The target is a helix-turn-helix transcriptional regulator from Gammaproteobacteria, or possibly just one domain of it.

Target sequence: MQDYIGMRLREERERLGLSQAALGEIGGVKKLTQLNYEKGERSPDSSYLCAISKFGADVQFIVTGIRTSEALNADEQELLTLFRKAPLAVKAAALAALTAGSSSNASISVSGQGNRVAGRDFNENKK

The site takes in the stretch from Leu16 to Gly28 and a second patch around Lys54 and Phe55. It mixes hydrophobic side chains with charged ones and with loops whose backbone is open to hydrogen bonding. An 83-residue minibinder faces it with its third and fourth helices.

Starting binder: SDLERIEELLEQLESASSEEEMVRIMKEILRALRRRMKGRPEDIRMLVSRIERLFENAEKDGSEEGLEDVARALRIFVRQARQ

Folding the sequences together gives this model.
Amino acid sequence: MQDYIGMRLREERERLGLSQAALGEIGGVKKLTQLNYEKGERSPDSSYLCAISKFGADVQFIVTGIRTSEALNADEQELLTLFRKAPLAVKAAALAALTAGSSSNASISVSGQGNRVAGRDFNENKK
Amino acid sequence: SDLERIEELLEQLESASSEEEMVRIMKEILRALRRRMKGRPEDIRMLVSRIERLFENAEKDGSEEGLEDVARALRIFVRQARQ
């Protein structure tokens, strides 16, 4: 029976750019223990997982293989930061603008194609 | 603010041209982080102490890789603390 937790732990450590010694220290274990975790010879406990999660390790992915969410790019992170701090009225206006812009883009794209293709059956004659 | 000062020090750390300069800047960052963590939950303060231990080990071993680990850990911790 293969231990995928150790493999995904190594993958997350490499994504963070940390050595085994460094991630071990953050998680409160020696380098050898970190190595044994990654080899699947020893299971990390909840205290270790809690500590590394605060350093950005995706513990859901390590334990389950399912990533928590897609990484946000810089623009998306800034948007969320601004949104979380905004007053309720500003939040509502921002959502309305995004909803209108999204519907308008989709409507322009679909309406342009739909009106020419699906609409009146008789129009088109250009075929 | 203390977080803005720490971020400035992290930029200086990225530009450091010698290990001596890196060590000096890291000590200043760690001192500032410990001050900022006063009154914070114990688990957060413990993480700063673990970065300090990582730094102490890197100094003791004379390890460039160890110092690079400290730099990465500091950047990660500060970014996570902003959230």
């Amino acid at each position: 029976m293969q231990d995928y937790i150790g493999m995904r732990l190594r993958e997350e450590r490499e994504r963070l750019g940390l050595s085994q010694a460094a991630l071990g220290e953050i998680g409160g274990v020696k380098k050898l223990t970190q190595l044994n975790y990654e080899k699947g010879e020893r299971s990390p406990d909840s205290s270790y997982l809690c500590a590394i999660s605060k350093f950005g390790a995706d513990v859901q992915f390590i334990v389950t293989g399912i990533r928590t969410s897609e990484a946000l790019n810089a623009d998306e992170q800034e948007l969320l930061t601004l949104f979380r701090k905004a007053p309720l009225a500003v939040k509502a206006a921002a959502l309305a603008a995004l909803t209108a812009g999204s519907s308008s883009n989709a409507s322009i794209s679909v309406s342009g194609q739909g009106n020419r293709v699906a609409g009146r059956d008789f129009n088109e004659n250009k075929k | 603010s203390d977080l803005e000062r720490i971020e400035e020090l992290l930029e200086q750390l990225e530009s450091a041209s010698s290990e001596e300069e890196m060590v000096r800047i890291m000590k200043e960052i760690l001192r500032a982080l410990r001050r900022r963590m006063k009154g914070r939950p114990e688990d957060i303060r413990m993480l700063v102490s673990r970065i300090e231990r990582l730094f102490e080990n890197a100094e003791k071993d004379g390890s460039e890789e160890g110092l690079e680990d400290v730099a990465r850990a500091l950047r990660i911790f500060v970014r996570q603390a902003r959230q």

Every structure and binding effect here comes from a prediction model, and none has been measured. Each variant adds one mutation to the best design so far, the incumbent, and is compared with it.

## Variant 1: R34K

The binder's Arg34 sits on helix 2 and has no steady contact with the target. Does binding go up, down or stay flat after R34K?

Prediction: Flat. Lysine makes no steady contact either, and keeping the positive charge away from the interface probably changes little. The starting design remains the incumbent.

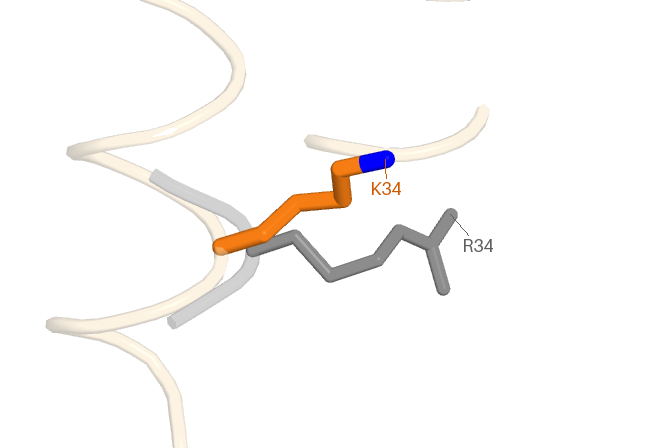
R34K, with no target residue near enough to draw; close-ups show the old side chain in gray, the new one in orange and target residues in blue. Only one of the repeated predictions is pictured each time, with dashes for its possible hydrogen bonds; the text follows the consensus of the predictions, so the two can differ.

## Variant 2: F77H

Phe77, on binder helix 4, packs against the target's Phe55. Is the F77H variant a poorer binder than the incumbent?

Prediction: No, about equivalent. The smaller, more polar histidine only grazes Phe55, which suggests that this particular ring contact contributes little. Phe77 stays.

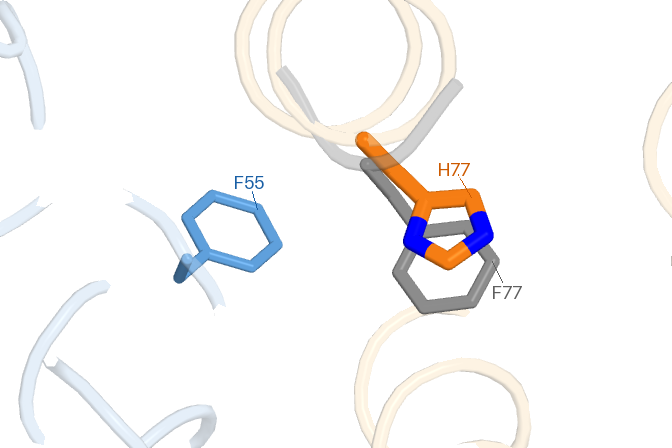
F77H beside the target's Phe55.

## Variant 3: Q80D

Near the end of helix 4, the binder's Gln80 also rests on the target's Phe55. Would Q80D hurt the binder's grip?

Prediction: Yes, it would weaken binding. Aspartate barely reaches the target's Lys54, Phe55 and Gly56, and the binder's Ile76 loses contact with the target's Leu18. A side chain one carbon shorter may be unable to lie along this surface. Gln80 is kept.

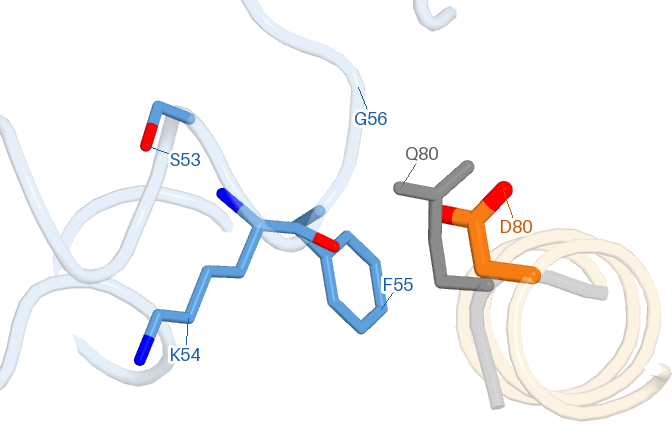
Q80D with target residues Ser53, Lys54, Phe55 and Gly56.

## Variant 4: I76S

Ile76, on binder helix 4, touches three hydrophobic target residues: Leu16, Leu18 and Phe55. How does I76S change affinity?

Prediction: Probably raises it. Serine touches only Phe55. Elsewhere, the binder's Gln80 gains contact with the target's Lys54, while the binder's Asp43 loses its salt bridge to that lysine.

These contacts don't readily explain the gain. One possibility is that isoleucine, which branches right next to the backbone, keeps the helix from settling comfortably against the target. I76S is carried forward in the new incumbent.

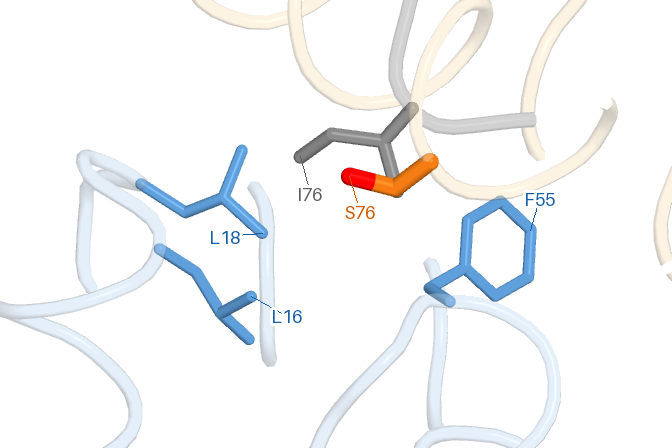
I76S with target residues Leu16, Leu18 and Phe55.

## Variant 5: A73L

One turn earlier on helix 4, the binder's Ala73 touches the target's Phe55. Is A73L positive, negative or null for affinity?

Prediction: Positive, most likely. Leucine reaches the target's Leu18 and Ile26 as well as Phe55. It appears to fill a hydrophobic hollow that alanine's lone methyl group leaves mostly empty, shielding greasy surface from water. The incumbent now carries both I76S and A73L.

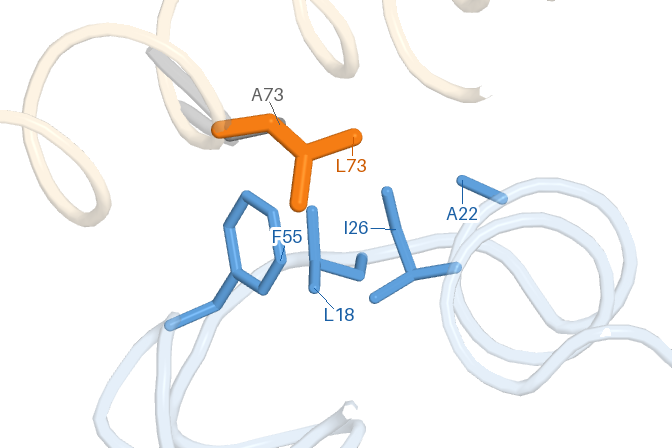
A73L with target residues Leu18, Ala22, Ile26 and Phe55.

## Variant 6: R53K

Arg53, on binder helix 3, lies against the target's Glu25 and forms a salt bridge with it. After R53K, is binding up, down or flat?

Prediction: Flat. Lysine preserves both the packing and the salt bridge, so either long, positive side chain seems to serve. The incumbent keeps Arg53.

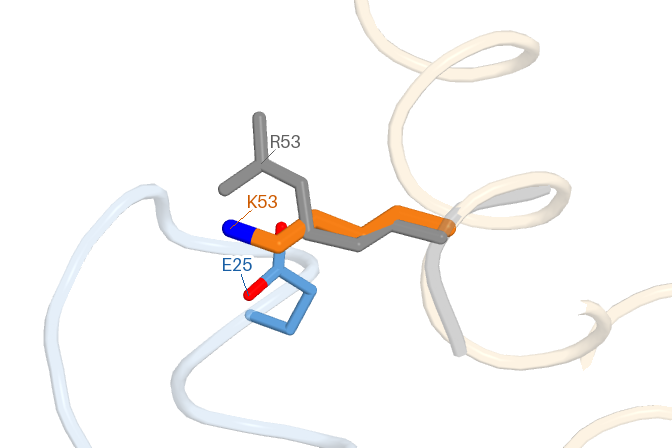
R53K beside the target's Glu25.

## Variant 7: Q80E

In the incumbent, Gln80 lies across the target's Lys54, Phe55 and Gly56. Does Q80E make a poorer binder?

Prediction: No, an equivalent one. Glutamate matches glutamine's length and touches the same three residues. That points to short reach, more than negative charge, as aspartate's earlier problem, although Q80D was tried in a different incumbent. Gln80 stays.

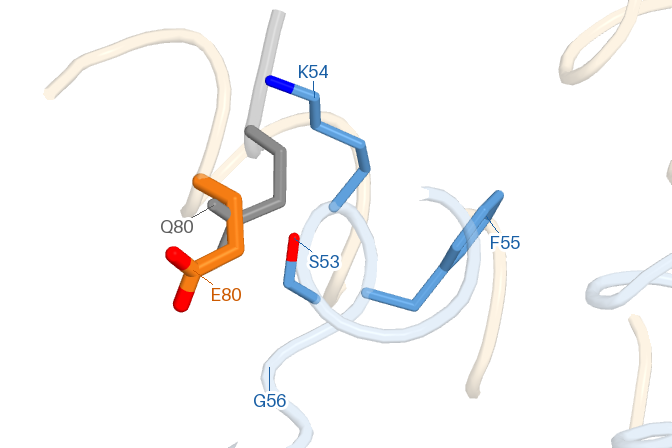
Q80E with target residues Ser53, Lys54, Phe55 and Gly56.

## Variant 8: R50V

Arg50, on binder helix 3, packs against the target's Glu25 and Ile26 and hydrogen bonds to the backbone of Ile26. Would R50V loosen the binder's hold?

Prediction: Yes, it would weaken binding greatly. The model no longer places the binder with confidence, so there are no new contacts to read. Valine has neither arginine's reach nor a side-chain hydrogen bond donor, and either loss could matter. Arg50 is retained.

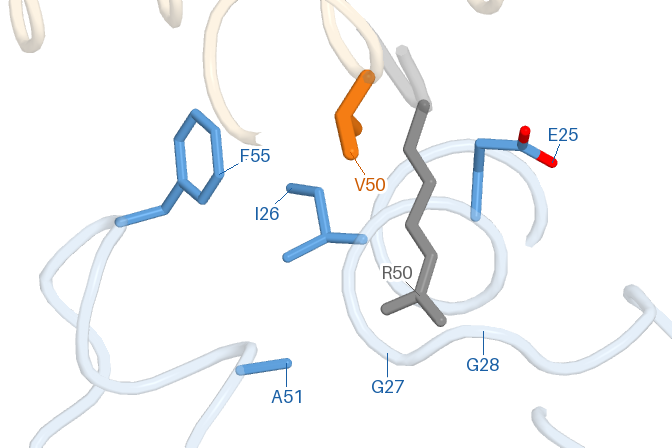
R50V with target residues Glu25 to Gly28, Ala51 and Phe55.

## Variant 9: S76T

The binder's Ser76 touches just the target's Phe55. What does S76T do to affinity?

Prediction: Probably lowers it, and by a lot. Threonine still touches Phe55 and even adds a hydrogen bond to its backbone, but the binder's Gln80 loses contact with that residue.

Like isoleucine, threonine branches at the beta carbon, the first carbon of the side chain. That shape tends to sit poorly in helices and may also crowd this part of the interface, outweighing the new bond. Ser76 stays.

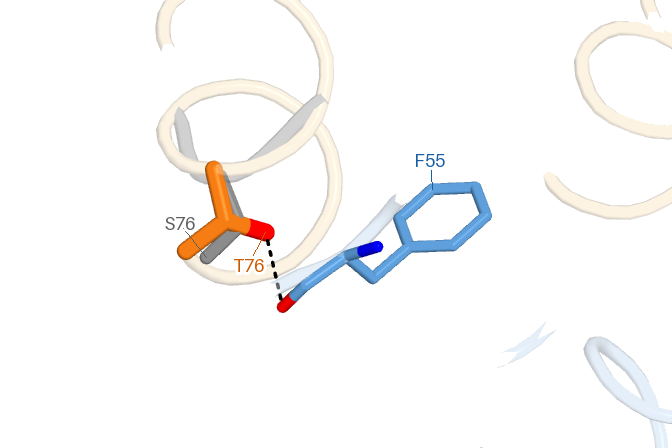
S76T beside the target's Phe55, with the old binder laid onto the new pose.

## Variant 10: L73R

The binder's Leu73 nestles among the target's Leu18, Ile26 and Phe55. Should L73R be rated positive, negative or null for affinity?

Prediction: Strongly negative, most likely. No reliable bound arrangement emerges. Arginine would bring a charge into a hydrophobic hollow, and stripping water from that charge is presumably too costly. The incumbent keeps Leu73.

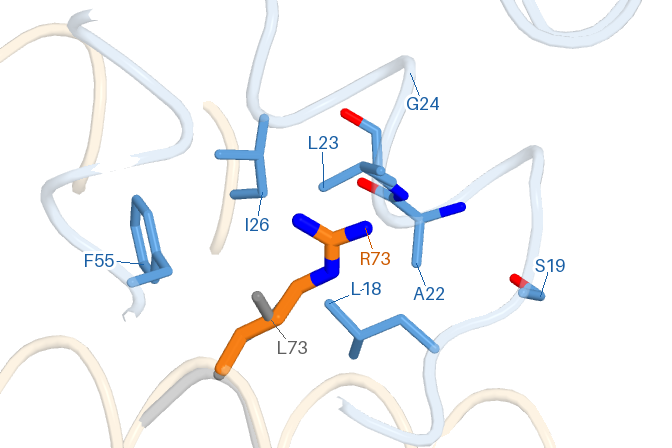
L73R laid onto the earlier design's pose, with target residues including Leu18, Ala22, Ile26 and Phe55.

## Variant 11: R50F

The binder's Arg50 runs along the target's Glu25 and Ile26, bonding to the latter's backbone. With R50F, does binding rise, fall or stay flat?

Prediction: It falls sharply. The model cannot settle on how the two proteins meet. Phenylalanine offers far more surface than valine but no side-chain hydrogen bond, so bulk alone seems not to replace arginine. The mutation is dropped.

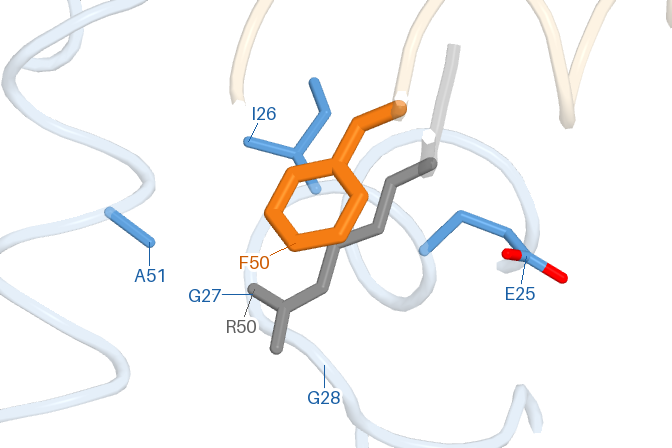
R50F with target residues Glu25 to Gly28 and Ala51.

## Variant 12: R50Y

Tyrosine brings a ring and a hydroxyl to the spot where the binder's Arg50 meets the target's Glu25 and Ile26. Is the R50Y variant a poorer binder than the incumbent?

Prediction: Yes, a much poorer one. Its placement on the target is again uncertain. Tyrosine can donate a hydrogen bond, but its rigid ring may not deliver the hydroxyl to the Ile26 backbone. It also lacks a positive charge to complement the nearby Glu25. Arg50 stays.

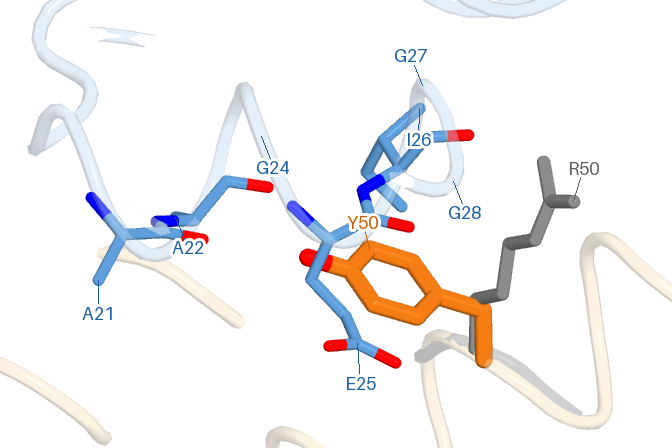
R50Y laid onto the earlier design's pose, with target residues including Glu25, Ile26, Gly27 and Gly28.

## Variant 13: L73I

The binder's Leu73 contacts the target's Leu18, Ile26 and Phe55, and isoleucine is its isomer. Would L73I hurt the grip on the target?

Prediction: Yes, it would weaken binding substantially. Isoleucine touches the same three residues, and the binder's Arg50 even gains contact with the target's Gly28, so the contacts don't account for the drop. Moving the branch closer to the backbone may spoil the fit or strain the helix. Leu73 is kept.

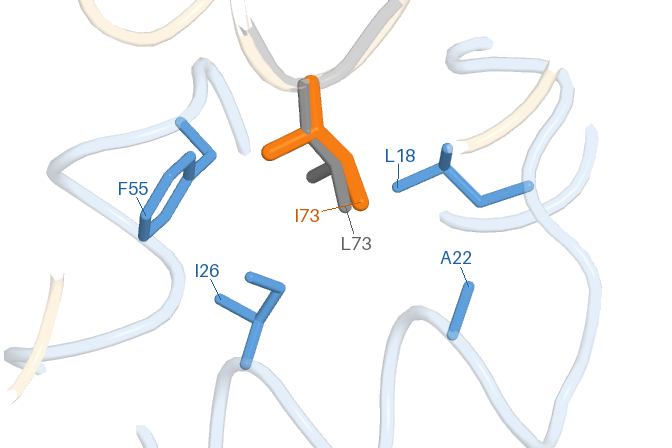
L73I with target residues Leu18, Ala22, Ile26 and Phe55.

## Variant 14: D69Y

Asp69, on binder helix 4, hydrogen bonds to both the side chain and the backbone of the target's Ser19, and rests against the target's Ala22. How does D69Y affect affinity?

Prediction: Probably lowers it steeply. The model finds no convincing way to seat the binder. A compact carboxylate suits the hydroxyl and backbone NH of a serine, whereas a large ring is unlikely to reproduce both bonds and may not fit. Asp69 remains.

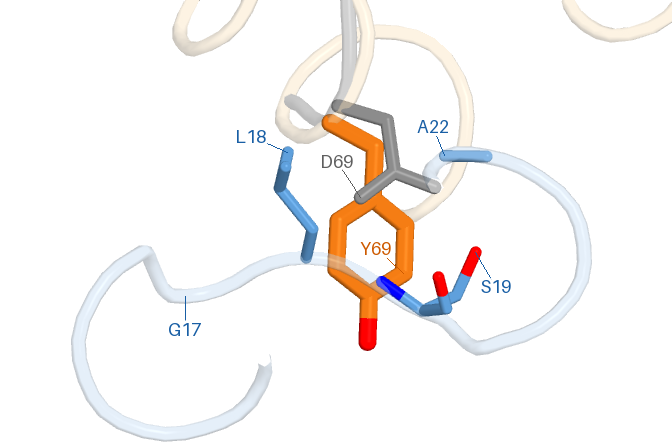
D69Y laid onto the earlier design's pose, with target residues Gly17, Leu18, Ser19 and Ala22.

## Variant 15: I51A

From helix 3, the binder's Ile51 presses on the target's Phe55. Is I51A positive, negative or null for affinity?

Prediction: Very negative, most likely. Alanine loses Phe55 and only brushes the target's Ile26. Trimming the side chain probably opens a gap in the hydrophobic center of the interface, and it may loosen the binder's own packing too. Ile51 stays.

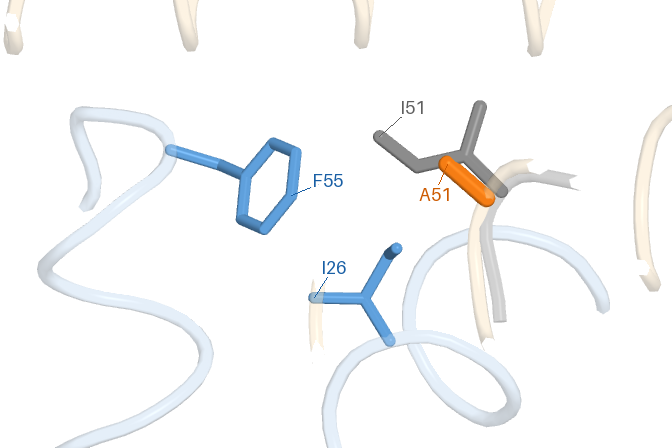
I51A with target residues Ile26 and Phe55.

## Variant 16: L54A

Leu54, also on binder helix 3, covers the target's Ala22, Glu25 and Ile26. Is binding up, down or flat after L54A?

Prediction: Far down. Only a faint contact with Glu25 remains. Leucine's nonpolar bulk seems necessary to span the gap to this target helix, where the small Ala22 leaves room for a larger partner. The incumbent is unchanged.

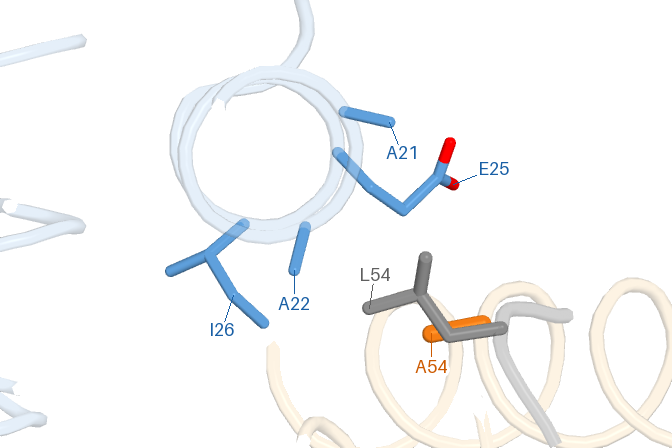
L54A with target residues Ala21, Ala22, Glu25 and Ile26.

## Variant 17: L54E

Glutamate is closer in size to the binder's Leu54, which sits on the target's Ala22, Glu25 and Ile26. Does L54E give a poorer binder?

Prediction: Yes, far poorer. The modelled complex is too uncertain to interpret. Glutamate would put a negative charge against nonpolar surface and next to the target's own Glu25. Taken with L54A, this suggests the position needs both size and hydrophobic character. Leu54 is retained.

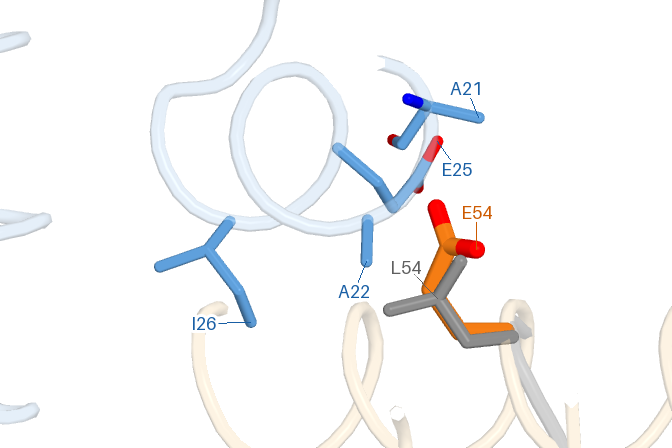
L54E laid onto the earlier design's pose, with target residues Ala21, Ala22, Glu25 and Ile26.

## Variant 18: S76F

The binder's Ser76 has the target's Phe55 as its only partner. Would S76F weaken the binder's grip?

Prediction: No, binding should hold steady. Phenylalanine touches the target's Leu16 as well as Phe55, with no clear benefit. Since a large ring is tolerated, size alone cannot explain why isoleucine and threonine fare worse than serine. Their shared beta branch is the likelier cause. Ser76 stays.

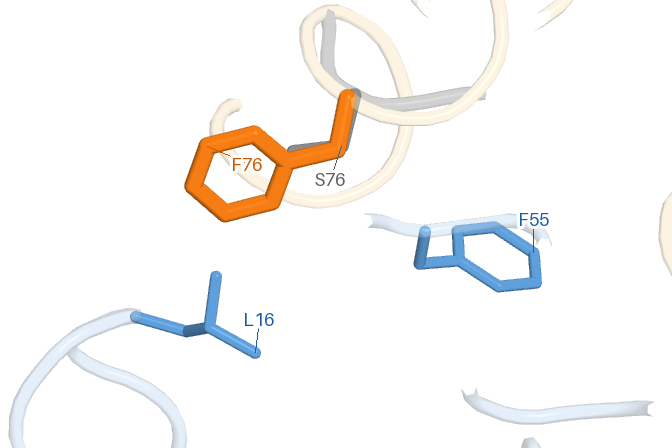
S76F with target residues Leu16 and Phe55.

## What the target wants

The best design overall carries A73L and I76S. Its interface is confidently modelled, and it is predicted to bind far better than the starting design.

Final binder: SDLERIEELLEQLESASSEEEMVRIMKEILRALRRRMKGRPEDIRMLVSRIERLFENAEKDGSEEGLEDVARLLRSFVRQARQ

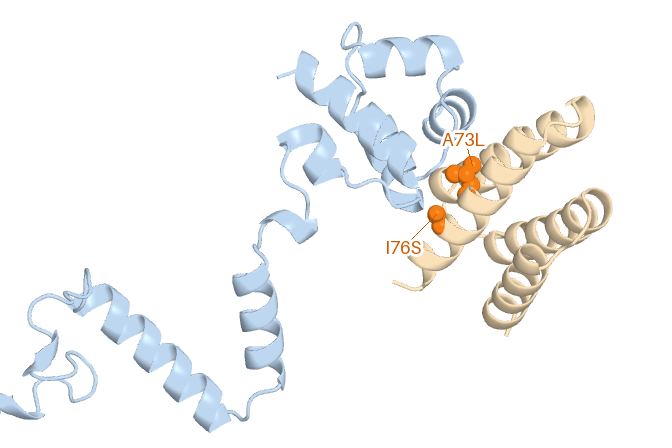
The whole final complex, with the target in pale blue, the binder in pale orange and the side chains that differ from the start as orange spheres.

The predictions favor a well-fitted hydrophobic center. The binder's Leu73 sits among the target's Leu18, Ile26 and Phe55, flanked by binder residues Ile51 on Phe55 and Leu54 on Ala22, Glu25 and Ile26. Position 73 prefers leucine even to isoleucine.

Two polar binder residues appear to anchor that center: Arg50, bonded to the backbone of the target's Ile26, and Asp69, bonded to the target's Ser19. Every replacement tried for them is predicted to cost a great deal of affinity. The binder's Arg72 also bonds to the backbone of the target's Gly17, and its Ile44 and Leu47 lie against the target's Lys54, but these positions are untested.

Other binder positions allow more choice. Arginine or lysine serves at 53, opposite the target's Glu25. Serine or phenylalanine works at 76, and glutamine or glutamate at 80. Histidine is tolerated at 77, at least in the starting design.

The predictions argue against shrinking binder positions 51, 54 or 73 to alanine, placing a charge at 54 or 73, using beta-branched side chains at 73 or 76, and shortening 80 to aspartate. On this target, they favor a side chain of the right shape over one that simply adds contacts.